A tryptophan on a beta strand is the most distinctive residue of this site, which also takes in neighboring helices and loops. The target is a RusA family crossover junction endodeoxyribonuclease from Gammaproteobacteria, possibly just one domain of it, and the binder is a nanobody. Every structure and outcome here comes from a structural model, plausible but untested by experiment.

Target sequence: RHYISSKGTNYRKQVTDYIKQHNLDVKTTSRIKIVITANPPDKRQRDLDNLPKAVFDSLTHAEFWGDDSQIDDMRIRRGEKVAHGSLDIMIWELKNDS

Starting nanobody: QVQLQESGGGLVQAGGSLRLSCTYSGQSDSELPRGWFRQAPGKERETVATIGKDGGFTQYADAVKGRFTISRDNAKDTVYLEMNSLKPEDTAVYYCASLFPFPGFKIYINWGQGTQVTVSS

This is the structural model for those sequences.
């Protein structure tokens, strides 16, 4: 029911369509701070490395930003166990006078 | 582009009440869930309350349950946070943000500039 898939092409298209539908394809040039909280579905150690990468690649393809090299500050944390697991991703643009 | 603007903050005595407003401007999307967040000096931004697109499915941080109420009026493109029984520990900058729920993850973006809430003892 809740599945996280590393099917790059189909997942990327869904994210791209959603970003464009909501006018988030602004291709920001800002420096980015991002905080990721990984809420596991159970107590088993599981790394979701491919999902964050797929999300970042999808945001680049959808023209939300230029690419993930704009990230100046990134933190990843373990959160609380939640049914089916989840990734909470906080993104904001950093001000830069240069 | 969606612009969110918070208002309603201020200085209030402990035990007092405030109502925060978050108004969307530009290309508003009333179908998105919204949330209120806060950040005290030297701390990470934390979730205070979230609300689904139609006003249901509210969630609250344990520290504010029973004291804070999130609501929304989609006709006015506005989300509210009613804060009662305020404590000095509630002192923070309060932010509104949009939530983009995908299967397996949520993205929080479109942060406003924030509104300061200061609760004096």
């Amino acid at each position: 029911r809740h599945y996280i898939s590393s099917k790059g092409t189909n997942y990327r298209k869904q994210v791209t369509d959603y970003i464009k539908q909501h006018n988030l394809d602004v291709k920001t040039t800002s420096r980015i701070k991002i905080v990721i909280t990984a809420n596991p579905p159970d107590k088993r150690q599981r790394d979701l490395d491919n999902l964050p990468k797929a999300v970042f690649d999808s945001l680049t393809h959808a023209e939300f930003w230029g690419d993930d090299s704009q990230i100046d500050d990134m933190r990843i944390r373990r959160g609380e166990k939640v049914a089916h697991g989840s990734l909470d991703i906080m993104i904001w643009e950093l001000k830069n006078d240069s | 582009q969606v612009q969110l603007q918070e208002s309603g903050g201020g200085l209030v005595q402990a035990g007092g009440s405030l109502r925060l407003s978050c108004t969307y401007s530009g290309q508003s999307d009333s179908e998105l869930p919204r949330g209120w967040f806060r950040q005290a000096p030297g701390k990470e931004r934390e979730t205070v309350a979230t609300i689904g697109k139609d006003g249901g499915f509210t969630q609250y941080a344990d520290a504010v349950k029973g004291r804070f109420t999130i609501s929304r009026d989609n006709a006015k493109d506005t989300v509210y946070l009613e804060m009662n029984s305020l404590k000095p520990e509630d002192t923070a900058v309060y932010y509104c943000a949009s939530l983009f729920p995908f299967p397996g993850f949520k993205i929080y973006i479109n942060w406003g500039q924030g509104t300061q809430v200061t609760v004096s003892s």

Residues are numbered sequentially along each chain, without an antibody scheme. At the start, the binder's CDR3 loop pairs with the target strand from Leu87 to Ile91 through backbone hydrogen bonds, and its framework Trp111 rests against the target's Met90 and Trp92. Each round alters the running best, and every replacement is in the binder.

Round 1. What does Ile107Arg do in CDR3, where the isoleucine lies against the target's Ile89 and Ile91?

Prediction: It scores far below the starting design. The model cannot place the variant reliably, probably because a charged group is poorly accommodated among these hydrophobic side chains.

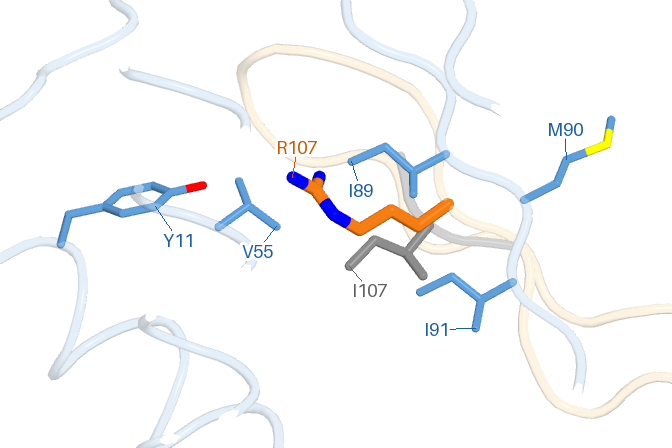
Ile107Arg, overlaid on the earlier pose near the target's Val55, Ile89 and Ile91, with the old side chain gray, the new one orange and target residues blue. Throughout, dashed lines are the polar contacts of just the one model drawn; the text counts only contacts that most of the models share.

Round 2. How does Lys106Thr fare, given that the lysine's backbone hydrogen-bonds to the target's Leu87 and Ile89?

Prediction: The calculation favors it, and it becomes the running best. The backbone bonds persist, the binder's Tyr108 gains a hydrogen bond to the target's Asp88, and Ile107 loses touch with Ile89. Threonine's branched side chain suits beta strands and may steady the pairing.

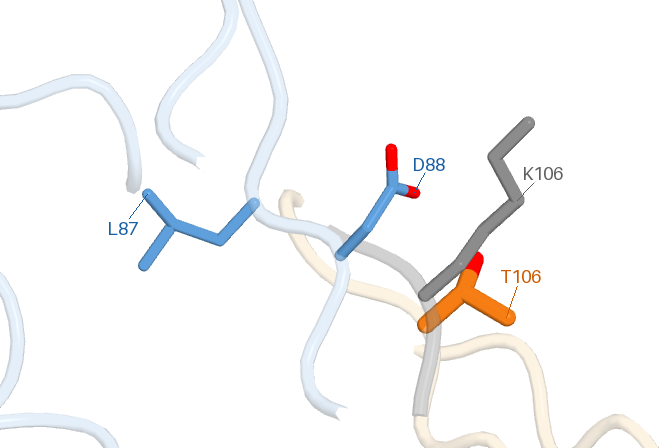
Lys106Thr beside the target's Leu87 and Asp88.

Round 3. What follows from Phe105Arg, at a CDR3 ring now surrounded by the target's Tyr11, Val15, Val55, Leu87 and Ile89?

Prediction: This variant is strongly disfavored, and no dependable binding mode emerges. The pocket is largely nonpolar, so burying a charge there is likely to be costly.

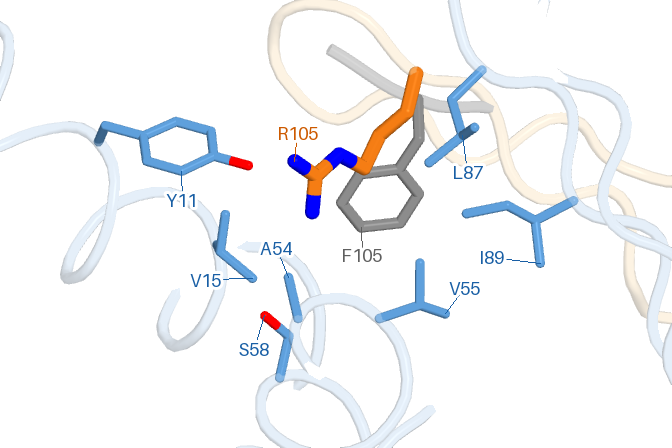
Phe105Arg with the target's Tyr11, Val15, Val55, Leu87 and Ile89.

Round 4. What about Thr106Leu, where the threonine meets the target's Leu87 and Ile89 through its backbone?

Prediction: It scores far below the running best, with the complex left uncertain. Leucine may support the strand less well than threonine, but lysine was tolerated here, and the contacts do not explain so large a drop.

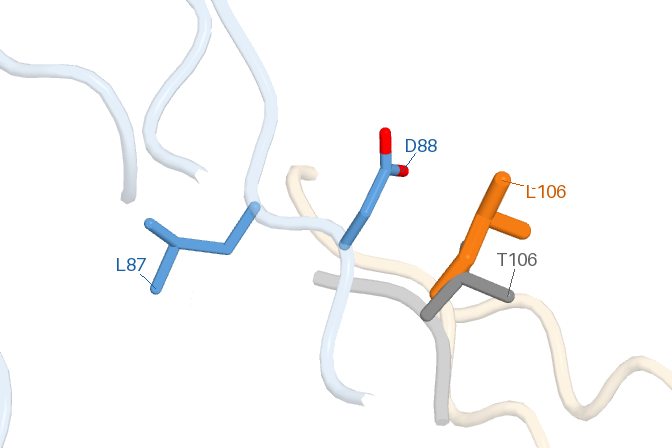
Thr106Leu next to the target's Leu87 and Asp88.

Round 5. Does Asp54Arg matter, reversing a CDR2 charge that has no lasting contact with the target?

Prediction: It scores about level with the running best and is not kept. The arginine also stays clear of the target, which probably explains the indifference, although the binder's Arg45 loses contact with Trp92.

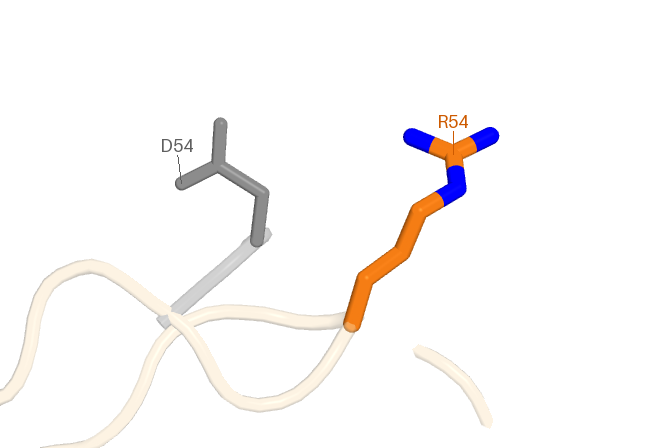
Asp54Arg, with no target residue close enough to draw.

Round 6. What is the effect of Pro101Gln, at a CDR3 proline that leans on the target's Tyr18?

Prediction: The calculation has no real preference, so proline stays. Glutamine only grazes Tyr18, while the binder's Ile107 regains contact with Ile89. The proline's contact appears dispensable.

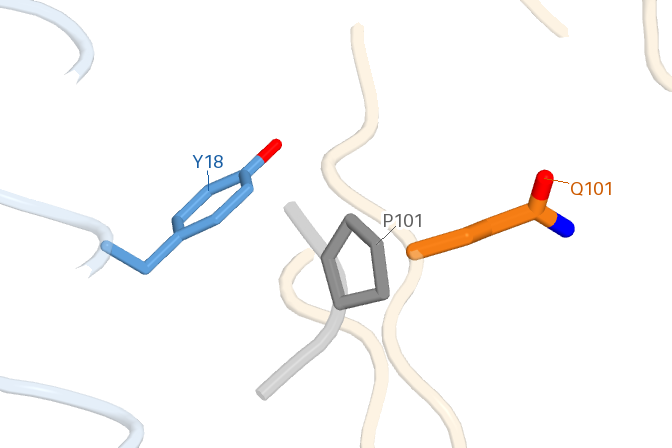
Pro101Gln near the target's Tyr18.

Round 7. How do Phe102Met and Ile107Phe fare together, when Phe102 touches the target's Val15, Tyr18 and Ile19, and Ile107 touches Leu59 and Ile91?

Prediction: The pair scores below the running best. Met102 keeps Val15 and Tyr18 but loses Ile19, while Phe107 adds Ile89 to the old contacts. Thinner coverage of the helix or crowding at 107 could be responsible, and the two cannot be separated.

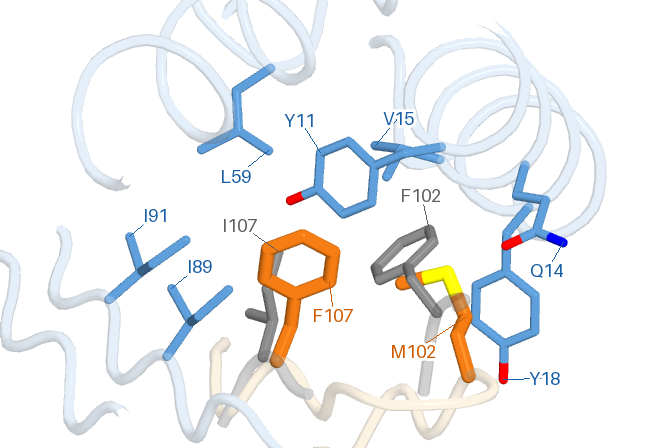
Phe102Met and Ile107Phe among the target's Val15, Tyr18, Leu59, Ile89 and Ile91.

Round 8. What happens with Tyr108Asn? This CDR3 tyrosine lies across the target's Asp88 and Met90, hydrogen-bonds to Asp88, and pairs its backbone with Ile89 and Ile91.

Prediction: The calculation heavily disfavors it and finds no trustworthy placement. Asparagine can form hydrogen bonds, but it probably lacks the reach and broad surface needed to cover the strand.

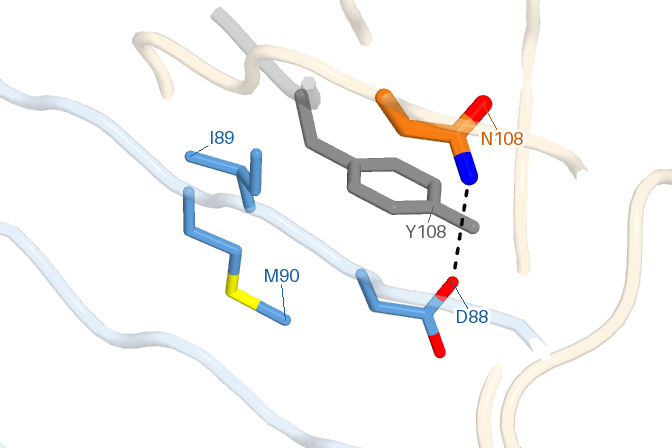
Tyr108Asn with the target's Asp88, Ile89 and Met90.

Round 9. What does Ile107Leu bring, where the isoleucine contacts the target's Leu59 and Ile91?

Prediction: It scores above the running best and is carried forward. Leucine settles against Ile89 instead, and further contacts appear from the binder's Phe37 to Met90, Glu44 to Arg75, and Tyr108 to Ile89. With size and hydrophobicity unchanged, the different branching may let the whole interface seat more closely.

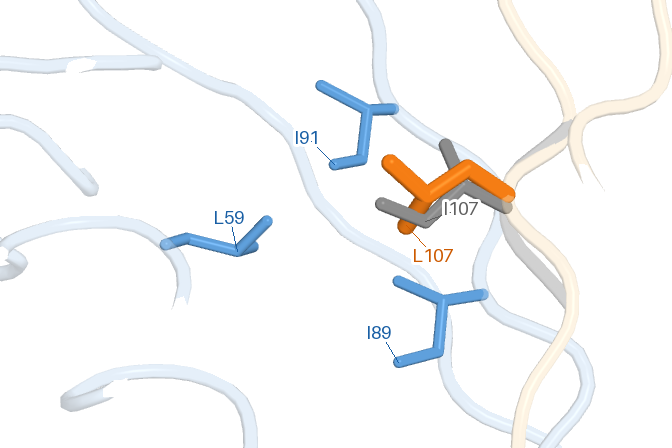
Ile107Leu amid the target's Leu59, Ile89 and Ile91.

Round 10. Does Ser30Asp make a difference, at a CDR1 serine with no stable target contact?

Prediction: The outcome is essentially unchanged, and serine remains. Aspartate finds no partner either. The binder's Pro101 slips off Tyr18, apparently at little cost.

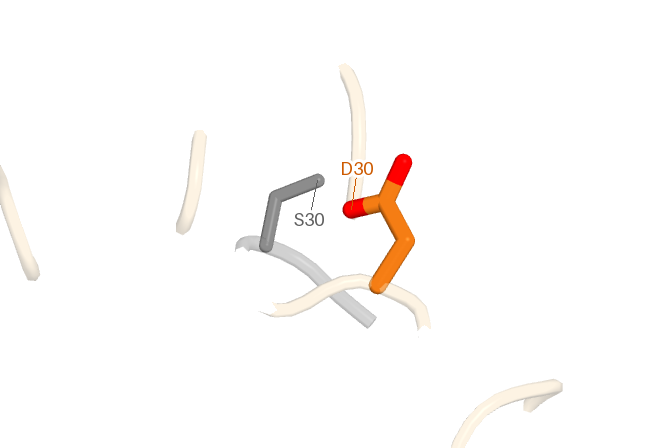
Ser30Asp, with the old binder overlaid on the new pose and no target residue near enough to draw.

Round 11. How is Tyr108Lys received, when the tyrosine touches the target's Asp88, Ile89 and Met90, hydrogen-bonds to Asp88 and takes part in the backbone pairing?

Prediction: It scores far below the running best. Lysine keeps the pairing, touches Asp88 and Met90 and even forms a salt bridge with Asp88, but its side chain misses Ile89, and the binder's Pro101 leaves Tyr18. Together with the asparagine result, this suggests that a charge pair cannot substitute for the flat, rigid ring.

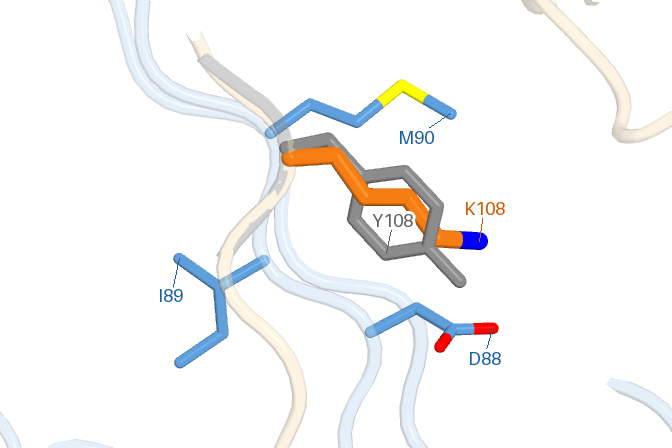
Tyr108Lys alongside the target's Asp88, Ile89 and Met90.

Round 12. What comes of Leu99Ile with Ile109Phe in CDR3, where Leu99 makes no consistent contact and Ile109 touches the target's Ile91?

Prediction: The calculation favors the pair, and both enter the running best. Ile99 stays off the target, while Phe109 reaches Leu24, Phe64, Ile91 and Glu93, and the binder's Phe102 gains Leu24. Pro101 loses Tyr18, Phe105 loses Val15, and Gly104 gives up its backbone bond to Leu87. The larger ring plausibly fills a mostly hydrophobic patch, though neither replacement is tested alone.

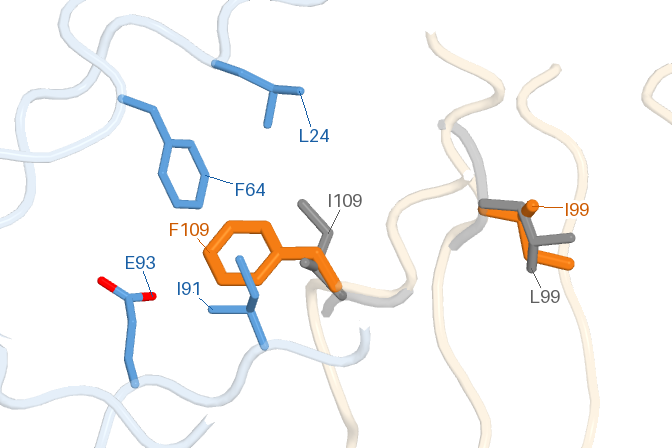
Leu99Ile and Ile109Phe, with the target's Leu24, Phe64, Ile91 and Glu93.

Round 13. What do Ser30Asp and the CDR2 replacement Gly52Tyr do together, at positions that both lack a regular target contact?

Prediction: They score on a par with the running best and are set aside. Neither new side chain engages the target. The binder's Gln1 gains a hydrogen bond to Glu93, while Phe37 and Glu44 lose their packing against Met90 and Arg75, shifts that may offset each other.

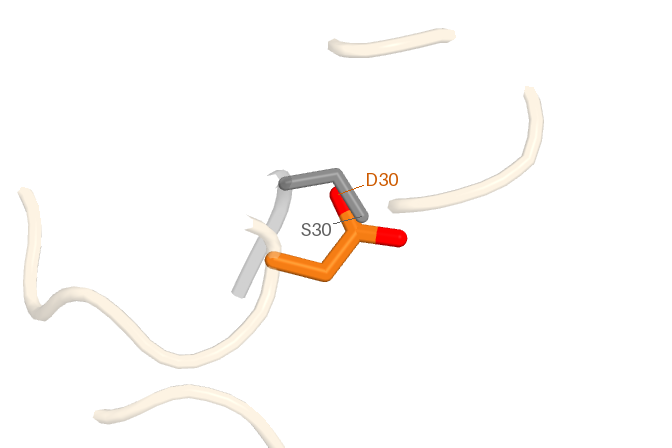
Ser30Asp, with no target residue within drawing range.

Round 14. How does Ser30Asp alone fare in this running best, where the serine is still away from the target?

Prediction: The calculation is indifferent, and the replacement is not adopted. No contacts change, consistent with a position outside the interface.

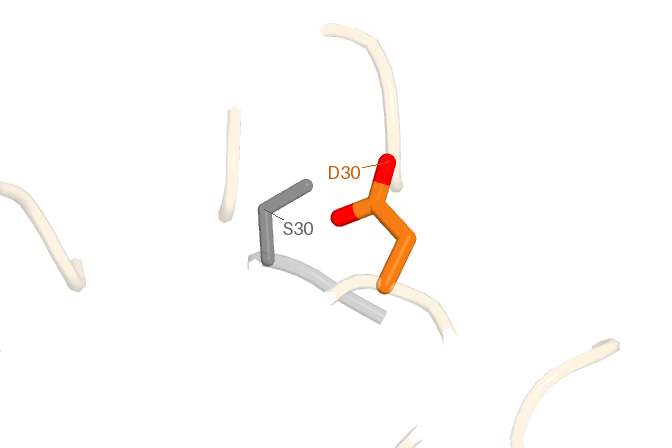
Ser30Asp, again without a target residue close enough to show.

Round 15. What results from Leu32Met with Phe105Tyr, when CDR1's Leu32 touches the target's His22, and Phe105 touches Val55, Leu87 and Ile89?

Prediction: The combination is disfavored. Both new residues keep those partners, but the binder's Phe37 and Glu44 lose their packing against Met90 and Arg75. Tyrosine's hydroxyl may sit poorly in the nonpolar pocket, though methionine could share the blame.

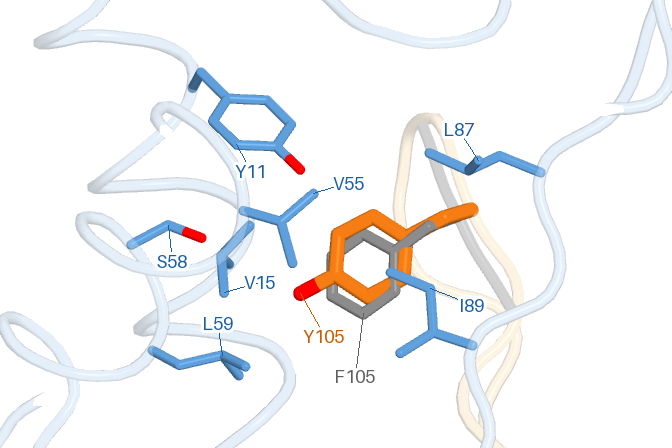
Phe105Tyr among the target's Tyr11, Val55, Leu87 and Ile89.

Round 16. What does Phe105Leu do in that same pocket of the target's Val55, Leu87 and Ile89?

Prediction: It scores below the running best. Leucine touches the same residues and the binder's Gly104 regains its backbone bond to Leu87, but Phe102 loses Leu24 and Pro103 loses a backbone hydrogen bond to Tyr11. The smaller side chain probably fills the pocket less fully and lets the loop shift.

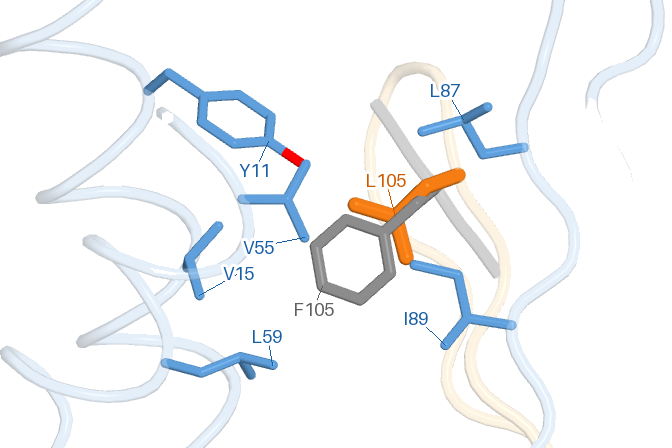
Phe105Leu with the target's Tyr11, Val55, Leu87 and Ile89.

The best design overall comes from round 12 and carries Leu99Ile, Lys106Thr, Ile107Leu and Ile109Phe. It scores far above the start, and its modelled interface is confident.

Final nanobody: QVQLQESGGGLVQAGGSLRLSCTYSGQSDSELPRGWFRQAPGKERETVATIGKDGGFTQYADAVKGRFTISRDNAKDTVYLEMNSLKPEDTAVYYCASIFPFPGFTLYFNWGQGTQVTVSS

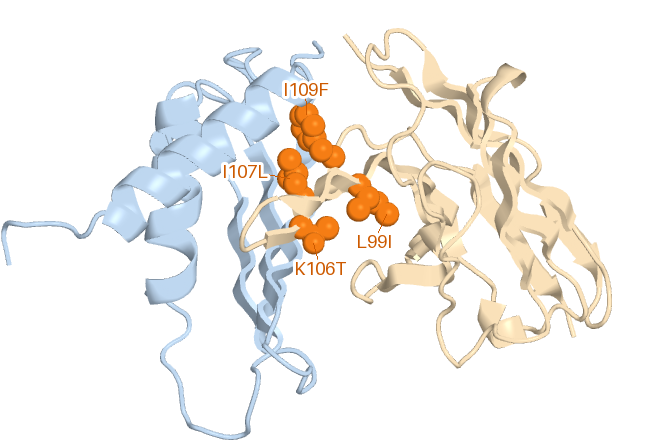
The whole final complex, with the target pale blue, the binder pale orange and side chains that differ from the start as orange spheres.

The predictions favor a CDR3 that pairs its backbone with the target's Leu87, Ile89 and Ile91 and covers the hydrophobic surface on either side. Among the binder residues tried, they prefer phenylalanine at 105 for the nonpolar pocket, threonine at 106 for the strand, leucine at 107 against Ile89 and Ile91, and tyrosine at 108 over Asp88 and Met90. Phenylalanine at 109, favored together with Ile99, extends the interface to Leu24 and Phe64.

Around this core, the binder's Phe100 and Phe102 cover the helix bearing Tyr18, CDR1 meets His22 and Asn23, Trp111 lies against Met90 and Trp92, and Glu44 forms a salt bridge with Arg75. None of these is tested in isolation. The replacements tried at 30, 52, 54 and 101 make little difference. The predictions advise most strongly against arginine at 105 or 107, leucine at 106, and trading the ring at 108 for a polar or charged side chain, even one that offers a salt bridge.